Mutations in a minibinder against the DNA polymerase III chi subunit

The target is the chi subunit of DNA polymerase III from Gammaproteobacteria.

Target sequence: MSSATFFLMPDEAEDEQNRLICDKIAQLYRKHKKLRVWARNQQQAEALDELLWQQPSDAFIPHNLHGEGPATGAPVEFCWPEADAVKNRPGYALFNLAEEIPVQAQQSQQLYDIVPADDNGKKTARERYKHYRARGCQMQTEPLTSEQK

Starting binder sequence: SRRAAIQRRARKFLRLAFPGFDADRIRRLVDGDEYFQTPAEFVAQFPPPKSAGSQRRLEDLAADLVRLKRER

All structures and binding changes described here are computed predictions that have not been checked by experiment.

The first mutant, Leu16Asp, is predicted to weaken affinity for the target. Leu16, in the binder's first helix, rests against target Pro62, His63, Pro70 and Ala74, whereas the aspartate version cannot be placed reliably on the target. This patch is largely nonpolar, so it probably offers a carboxylate little in exchange for the water it must shed. The starting design remains the parent sequence.

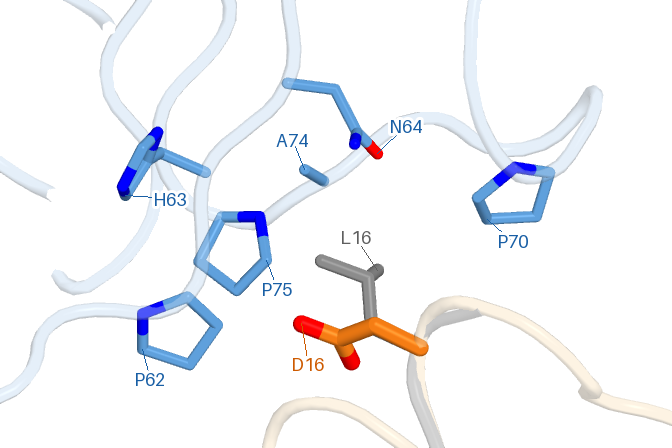
Leu16Asp laid onto the parent's pose, with the old side chain gray, the new one orange and target residues, including Pro62, His63, Pro70 and Ala74, blue. Throughout, dashed lines are the polar contacts of just the one model drawn; a bond that most other predictions lack is treated as absent in the text.

After Arg9Val, the binder is expected to hold the target more loosely than the parent sequence does. Arg9 reaches from the first helix to target Trp53, Ser57 and Phe60, and with valine no dependable bound arrangement emerges. A short, branched side chain probably cannot span the surface that arginine covers.

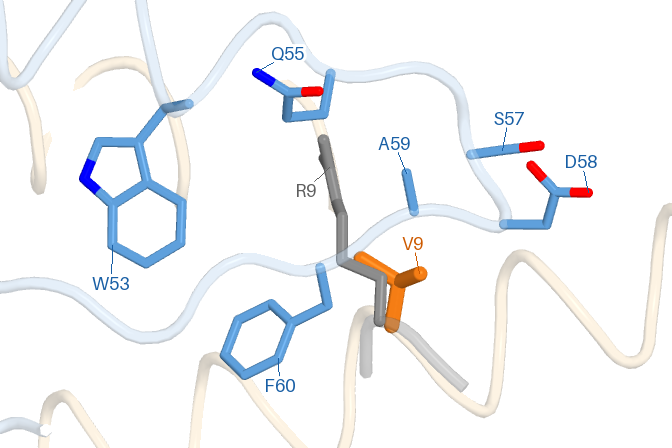
Arg9Val beside target Trp53, Ser57 and Phe60.

With Phe13Met, the modelled binder appears to bind less tightly. Phe13, also in the first helix, lies against target Trp53, while the methionine mutant's position on the target is uncertain. Methionine keeps the hydrophobic character, which suggests that the flat, rigid shape of the ring matters too.

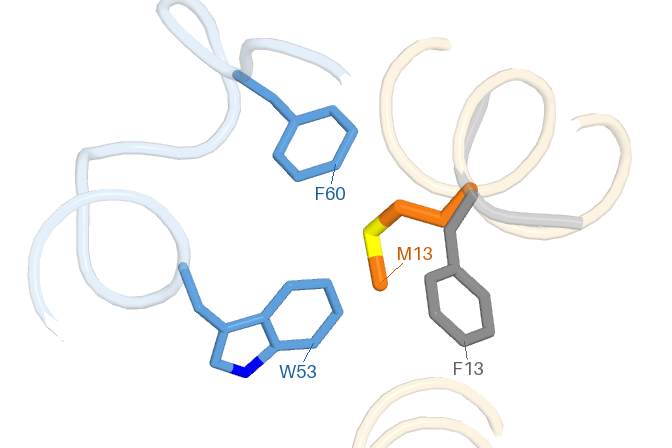
Phe13Met laid onto the parent's pose, with target Trp53 and Phe60.

The double mutation Leu16Phe and Lys50Arg lowers predicted affinity. In the parent sequence, Leu16 sits among target Pro62, His63, Pro70 and Ala74, and the binder's loop residue Lys50 has no lasting partner. The mutant yields no trustworthy complex. Phenylalanine may be too bulky for leucine's place, but the effects of the two mutations cannot be separated, and neither is kept.

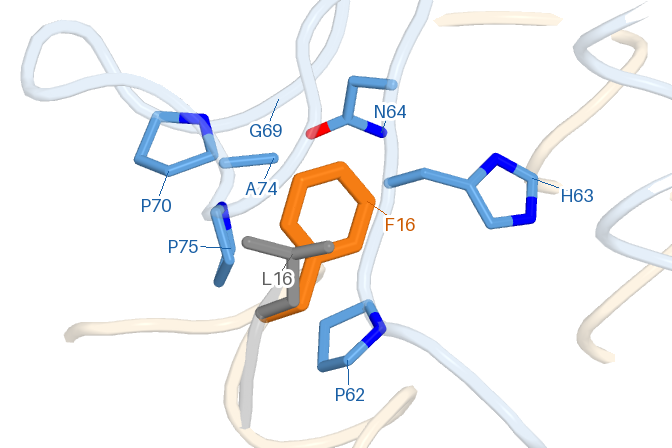
Leu16Phe laid onto the parent's pose, near target Pro62, His63, Pro70 and Ala74.

After Arg9Lys, the binder is predicted to grip the target far more tightly than the parent sequence does. Lysine preserves arginine's contacts with target Trp53, Ser57 and Phe60 and adds a hydrogen bond to the backbone of Trp53. Both residues are long and positive, so the gain probably comes from geometry, with lysine's compact amine better placed to meet a backbone carbonyl. This mutant becomes the parent sequence.

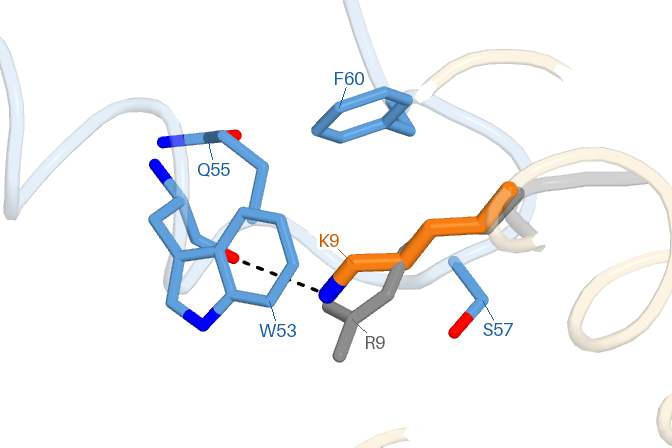
Arg9Lys with target Trp53, Gln55, Ser57 and Phe60.

With Lys9Phe, computed binding appears far weaker. Where lysine touched target Trp53, Ser57 and Phe60, phenylalanine leaves the binder without a well-defined placement. A ring might seem a natural partner for aromatic neighbours, but it has neither lysine's flexibility nor a donor for the backbone hydrogen bond, which may explain the loss.

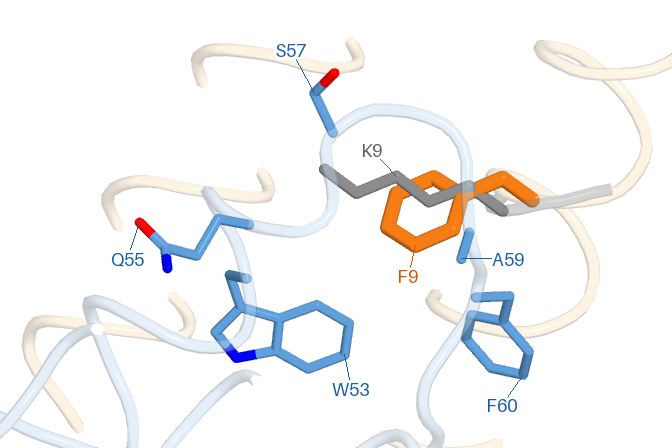
Lys9Phe beside target Trp53, Ser57 and Phe60.

The mutation Ile6Met leaves predicted affinity about as it is. Ile6, in the binder's first helix, only grazes target Ser57, and methionine does the same. Exchanging hydrophobic residues at the rim of the interface seems to matter little here, and the parent sequence keeps isoleucine.

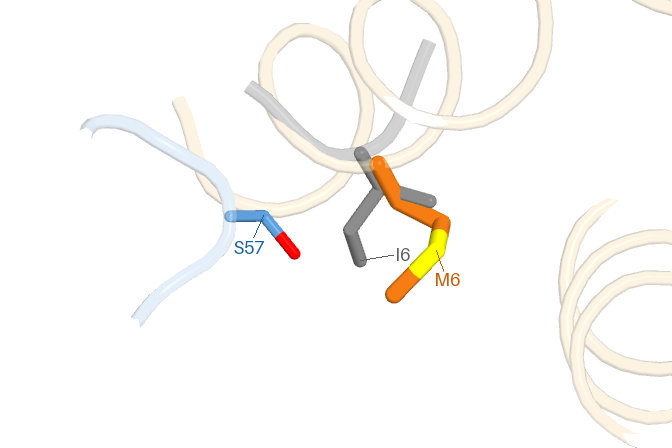
Ile6Met next to target Ser57.

After Lys12Thr, the binder is expected to hold on more tightly than the parent sequence does. Both side chains lean from the first helix onto target Phe60 and Pro62, so the contacts alone do not explain the gain. A small, uncharged residue may simply suit these nonpolar rings better than a long, charged one. Thr12 is carried forward.

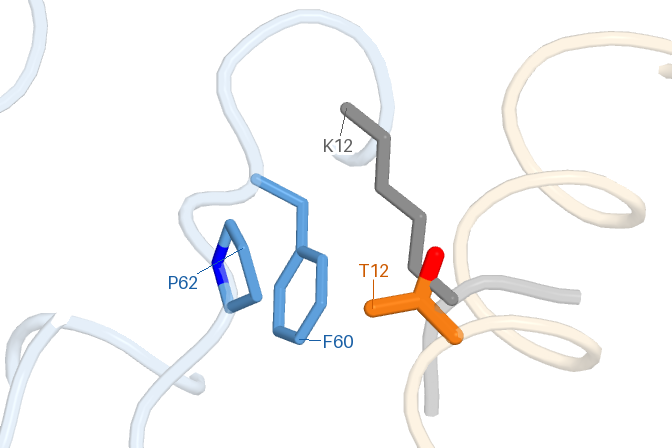
Lys12Thr with target Phe60 and Pro62.

With Arg25Ala, the binder appears in the prediction to bind about as tightly as before. Position 25 lies in the binder's second helix, where neither residue makes a consistent contact with the target. There is presumably little at the interface to lose or gain, and the mutation is not kept.

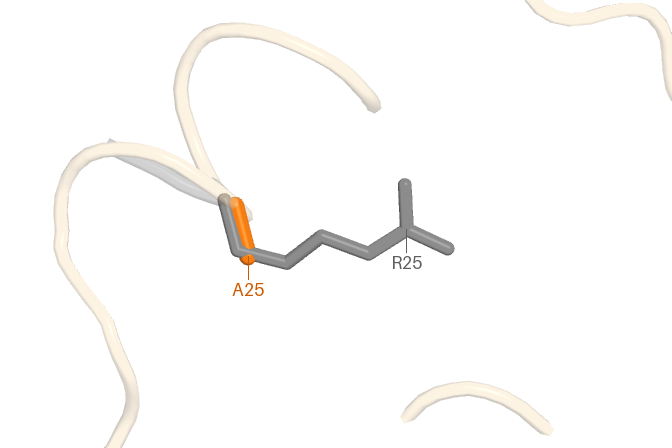
Arg25Ala, with no target residue near enough to be drawn.

Ser54Leu improves predicted affinity for the target. Ser54, in the binder's fourth helix, only brushes target Glu68, whereas leucine settles against it, and the binder's loop residue Ser51 resumes its packing against that same glutamate. Glutamate has a nonpolar stem beneath its charged tip, which leucine probably covers better than serine can. Leu54 joins the parent sequence.

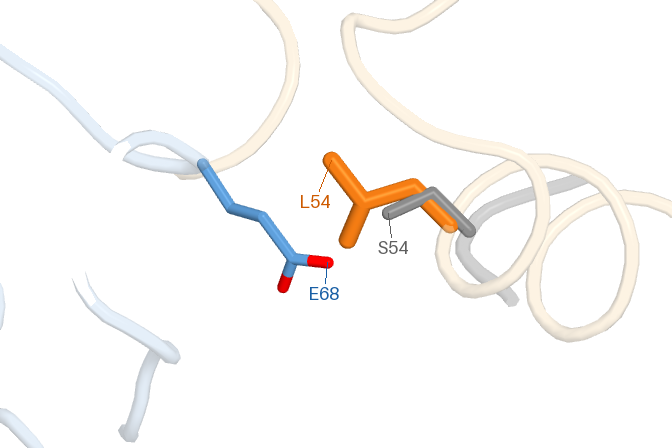
Ser54Leu next to target Glu68.

After Lys9Phe, now made in a parent sequence carrying Thr12 and Leu54, the predicted hold on the target is far looser. Lysine's hydrogen bond to the target Trp53 backbone and its packing on Trp53, Ser57 and Phe60 again give way to an unresolved complex. The gains elsewhere do not seem to make this lysine dispensable.

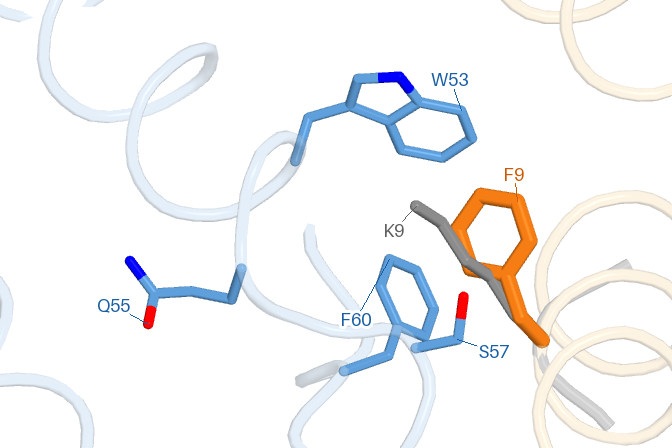
Lys9Phe laid onto the parent's pose, with target Trp53, Gln55, Ser57 and Phe60.

With Arg56Trp, the modelled binder appears to bind far less tightly. Arg56, in the fourth helix, forms a salt bridge with target Glu50. Tryptophan instead meets target Phe60, Pro62, His63, Ala74 and Pro75, and the whole binder sits differently. The large ring may compete for a surface that the first helix otherwise uses, so extensive contacts for one residue need not benefit the design. Arg56 stays.

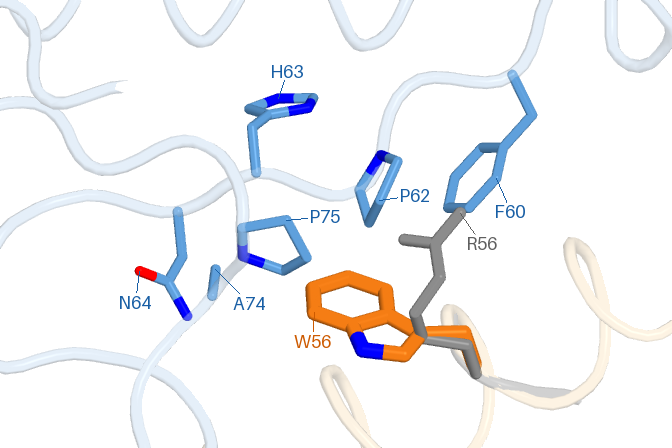
Arg56Trp, with the old binder laid onto the new pose, near target Phe60, Pro62, His63, Ala74 and Pro75.

Arg57Ala greatly weakens predicted affinity. From the binder's fourth helix, Arg57 forms salt bridges with target Asp49 and Glu50 and lies against target Trp53. With alanine, no convincing binding mode is found. Arginine likely suits this target helix because it offers both a positive charge for the acids and a broad surface for the tryptophan, and alanine supplies neither.

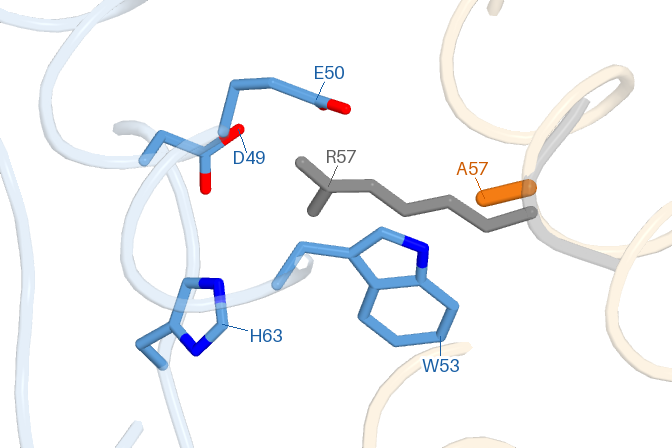
Arg57Ala laid onto the parent's pose, with target Asp49, Glu50, Trp53 and His63.

After Phe13Leu, the binder is computed to hold the target far more loosely than the parent sequence does. Leucine still touches target Trp53, but binder Lys50 loses a hydrogen bond it has by now formed to the backbone of target Gly69, and binder Ser51 no longer packs against target Glu68. Taken with the methionine mutant, this suggests that the ring of Phe13 helps seat the whole binder, and it is retained.

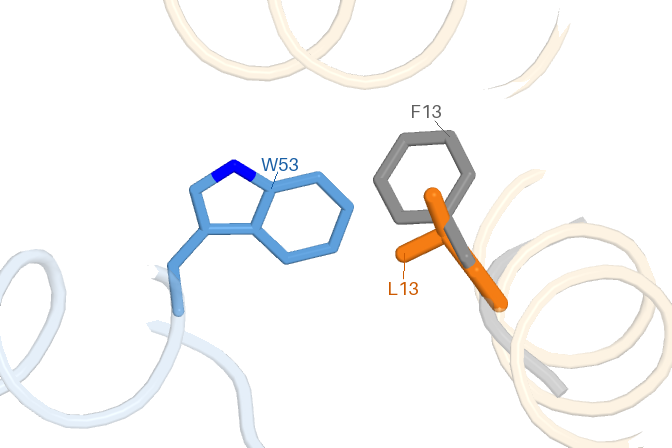
Phe13Leu beside target Trp53.

With Leu16Met, predicted binding appears about as tight as before. Leu16 now contacts target Pro62, Pro70 and Ala74, and methionine keeps Pro62 and Ala74. Binder Pro19 also parts from target Pro70, and binder Arg56 loses its salt bridge with target Glu50, without evident cost. A flexible aliphatic chain seems an adequate substitute, but it brings no advantage and leucine stays.

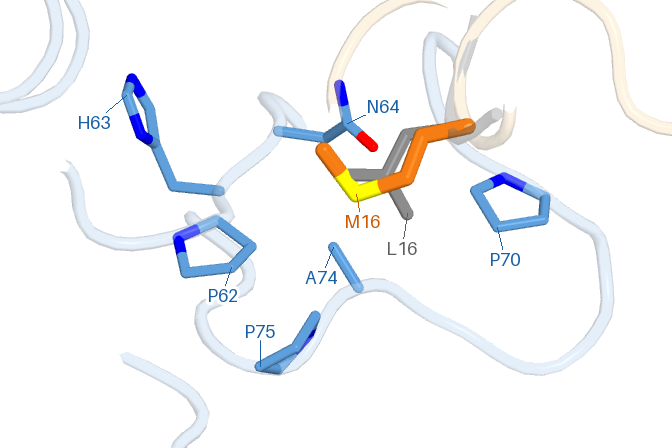
Leu16Met near target Pro62, His63, Pro70 and Ala74.

Together, Arg8Tyr and Gly53Arg raise predicted affinity. Neither original residue engages the target steadily. Tyr8, in the binder's first helix, now rests on target Phe60, while Arg53, in its fourth, forms salt bridges with target Glu46, Asp49 and Glu68. Meanwhile binder Ala5 loses contact with target Ser57 and Asp58, and binder Lys9 with Ser57. The aromatic packing and charge pairing plausibly outweigh those losses, although neither mutation can be credited alone. Both enter the parent sequence.

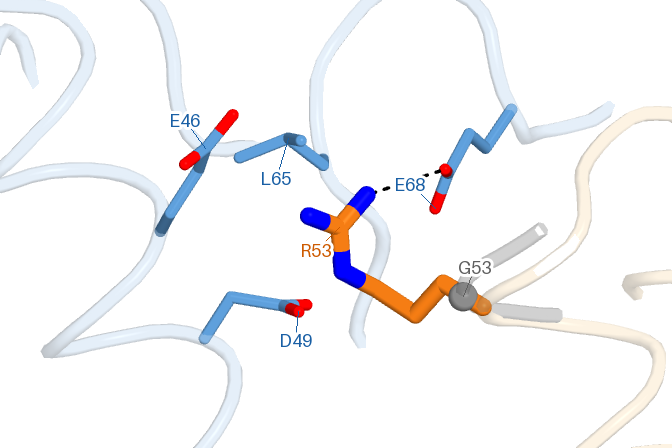
Gly53Arg with target Glu46, Asp49, Leu65 and Glu68.

After Leu16Tyr and Arg53Tyr, the binder is expected to hold on far more loosely than the parent sequence does. Tyr16 keeps target Pro62 but exchanges Pro70 and Ala74 for Phe60. Binder Tyr53 replaces arginine's salt bridges with hydrogen bonds to the backbone and side chain of target His63, and touches His63, Asn64 and Glu68. Binder Ala5 regains target Ser57, but binder Tyr8, Pro19 and Ser51 lose their packing on target Phe60, Pro70 and Glu68, respectively. Lost charge pairing, extra bulk at position 16 or both could be responsible, and neither mutation is kept.

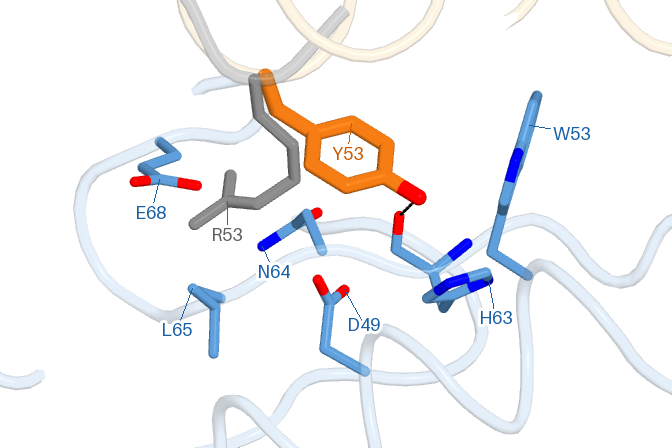
Arg53Tyr, with the old binder laid onto the new pose, near target Asp49, His63, Asn64 and Glu68.

The best design overall carries Arg8Tyr, Arg9Lys, Lys12Thr, Gly53Arg and Ser54Leu. It is predicted to bind far better than the starting design, and its interface is modelled with confidence.

Final binder sequence: SRRAAIQYKARTFLRLAFPGFDADRIRRLVDGDEYFQTPAEFVAQFPPPKSARLQRRLEDLAADLVRLKRER

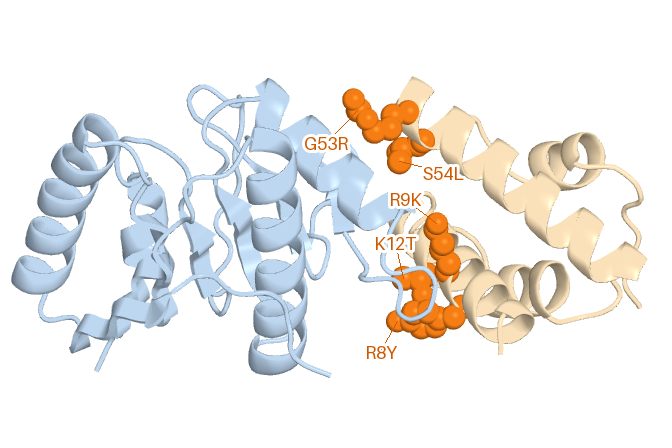
The whole final complex, with the target pale blue, the binder pale orange and the side chains that differ from the start shown as orange spheres.

The predictions favor a binder whose first helix covers target Trp53, Phe60 and the nearby prolines with side chains of the appropriate shape. Binder position 9 does best with lysine, which combines packing with a hydrogen bond to the target backbone. Position 13 prefers phenylalanine against target Trp53, position 12 prefers threonine to lysine, and position 16 suits a medium-sized nonpolar residue such as leucine or methionine.

On the binder's fourth helix, the predictions favor positive charge facing the target's acidic residues, supported by nonpolar packing. Binder Arg57 pairs with target Asp49 and Glu50 and, like binder Leu61, lies on target Trp53. Binder Leu54 covers target Glu68, alongside the binder's loop residues Lys50 and Ser51. Arginine at binder position 53, facing target Glu46, Asp49 and Glu68, is favored in combination with tyrosine at position 8 on target Phe60.

The changes to avoid, by these predictions, are valine or phenylalanine at binder position 9, aliphatic replacements at 13, aspartate at 16, tryptophan at 56 and truncation of the arginine at 57. Aromatic residues at 16 and tyrosine at 53 are also suspect, though they appear only in double mutants. The substitutions tried at positions 6 and 25, which have little or no contact with the target, make little predicted difference.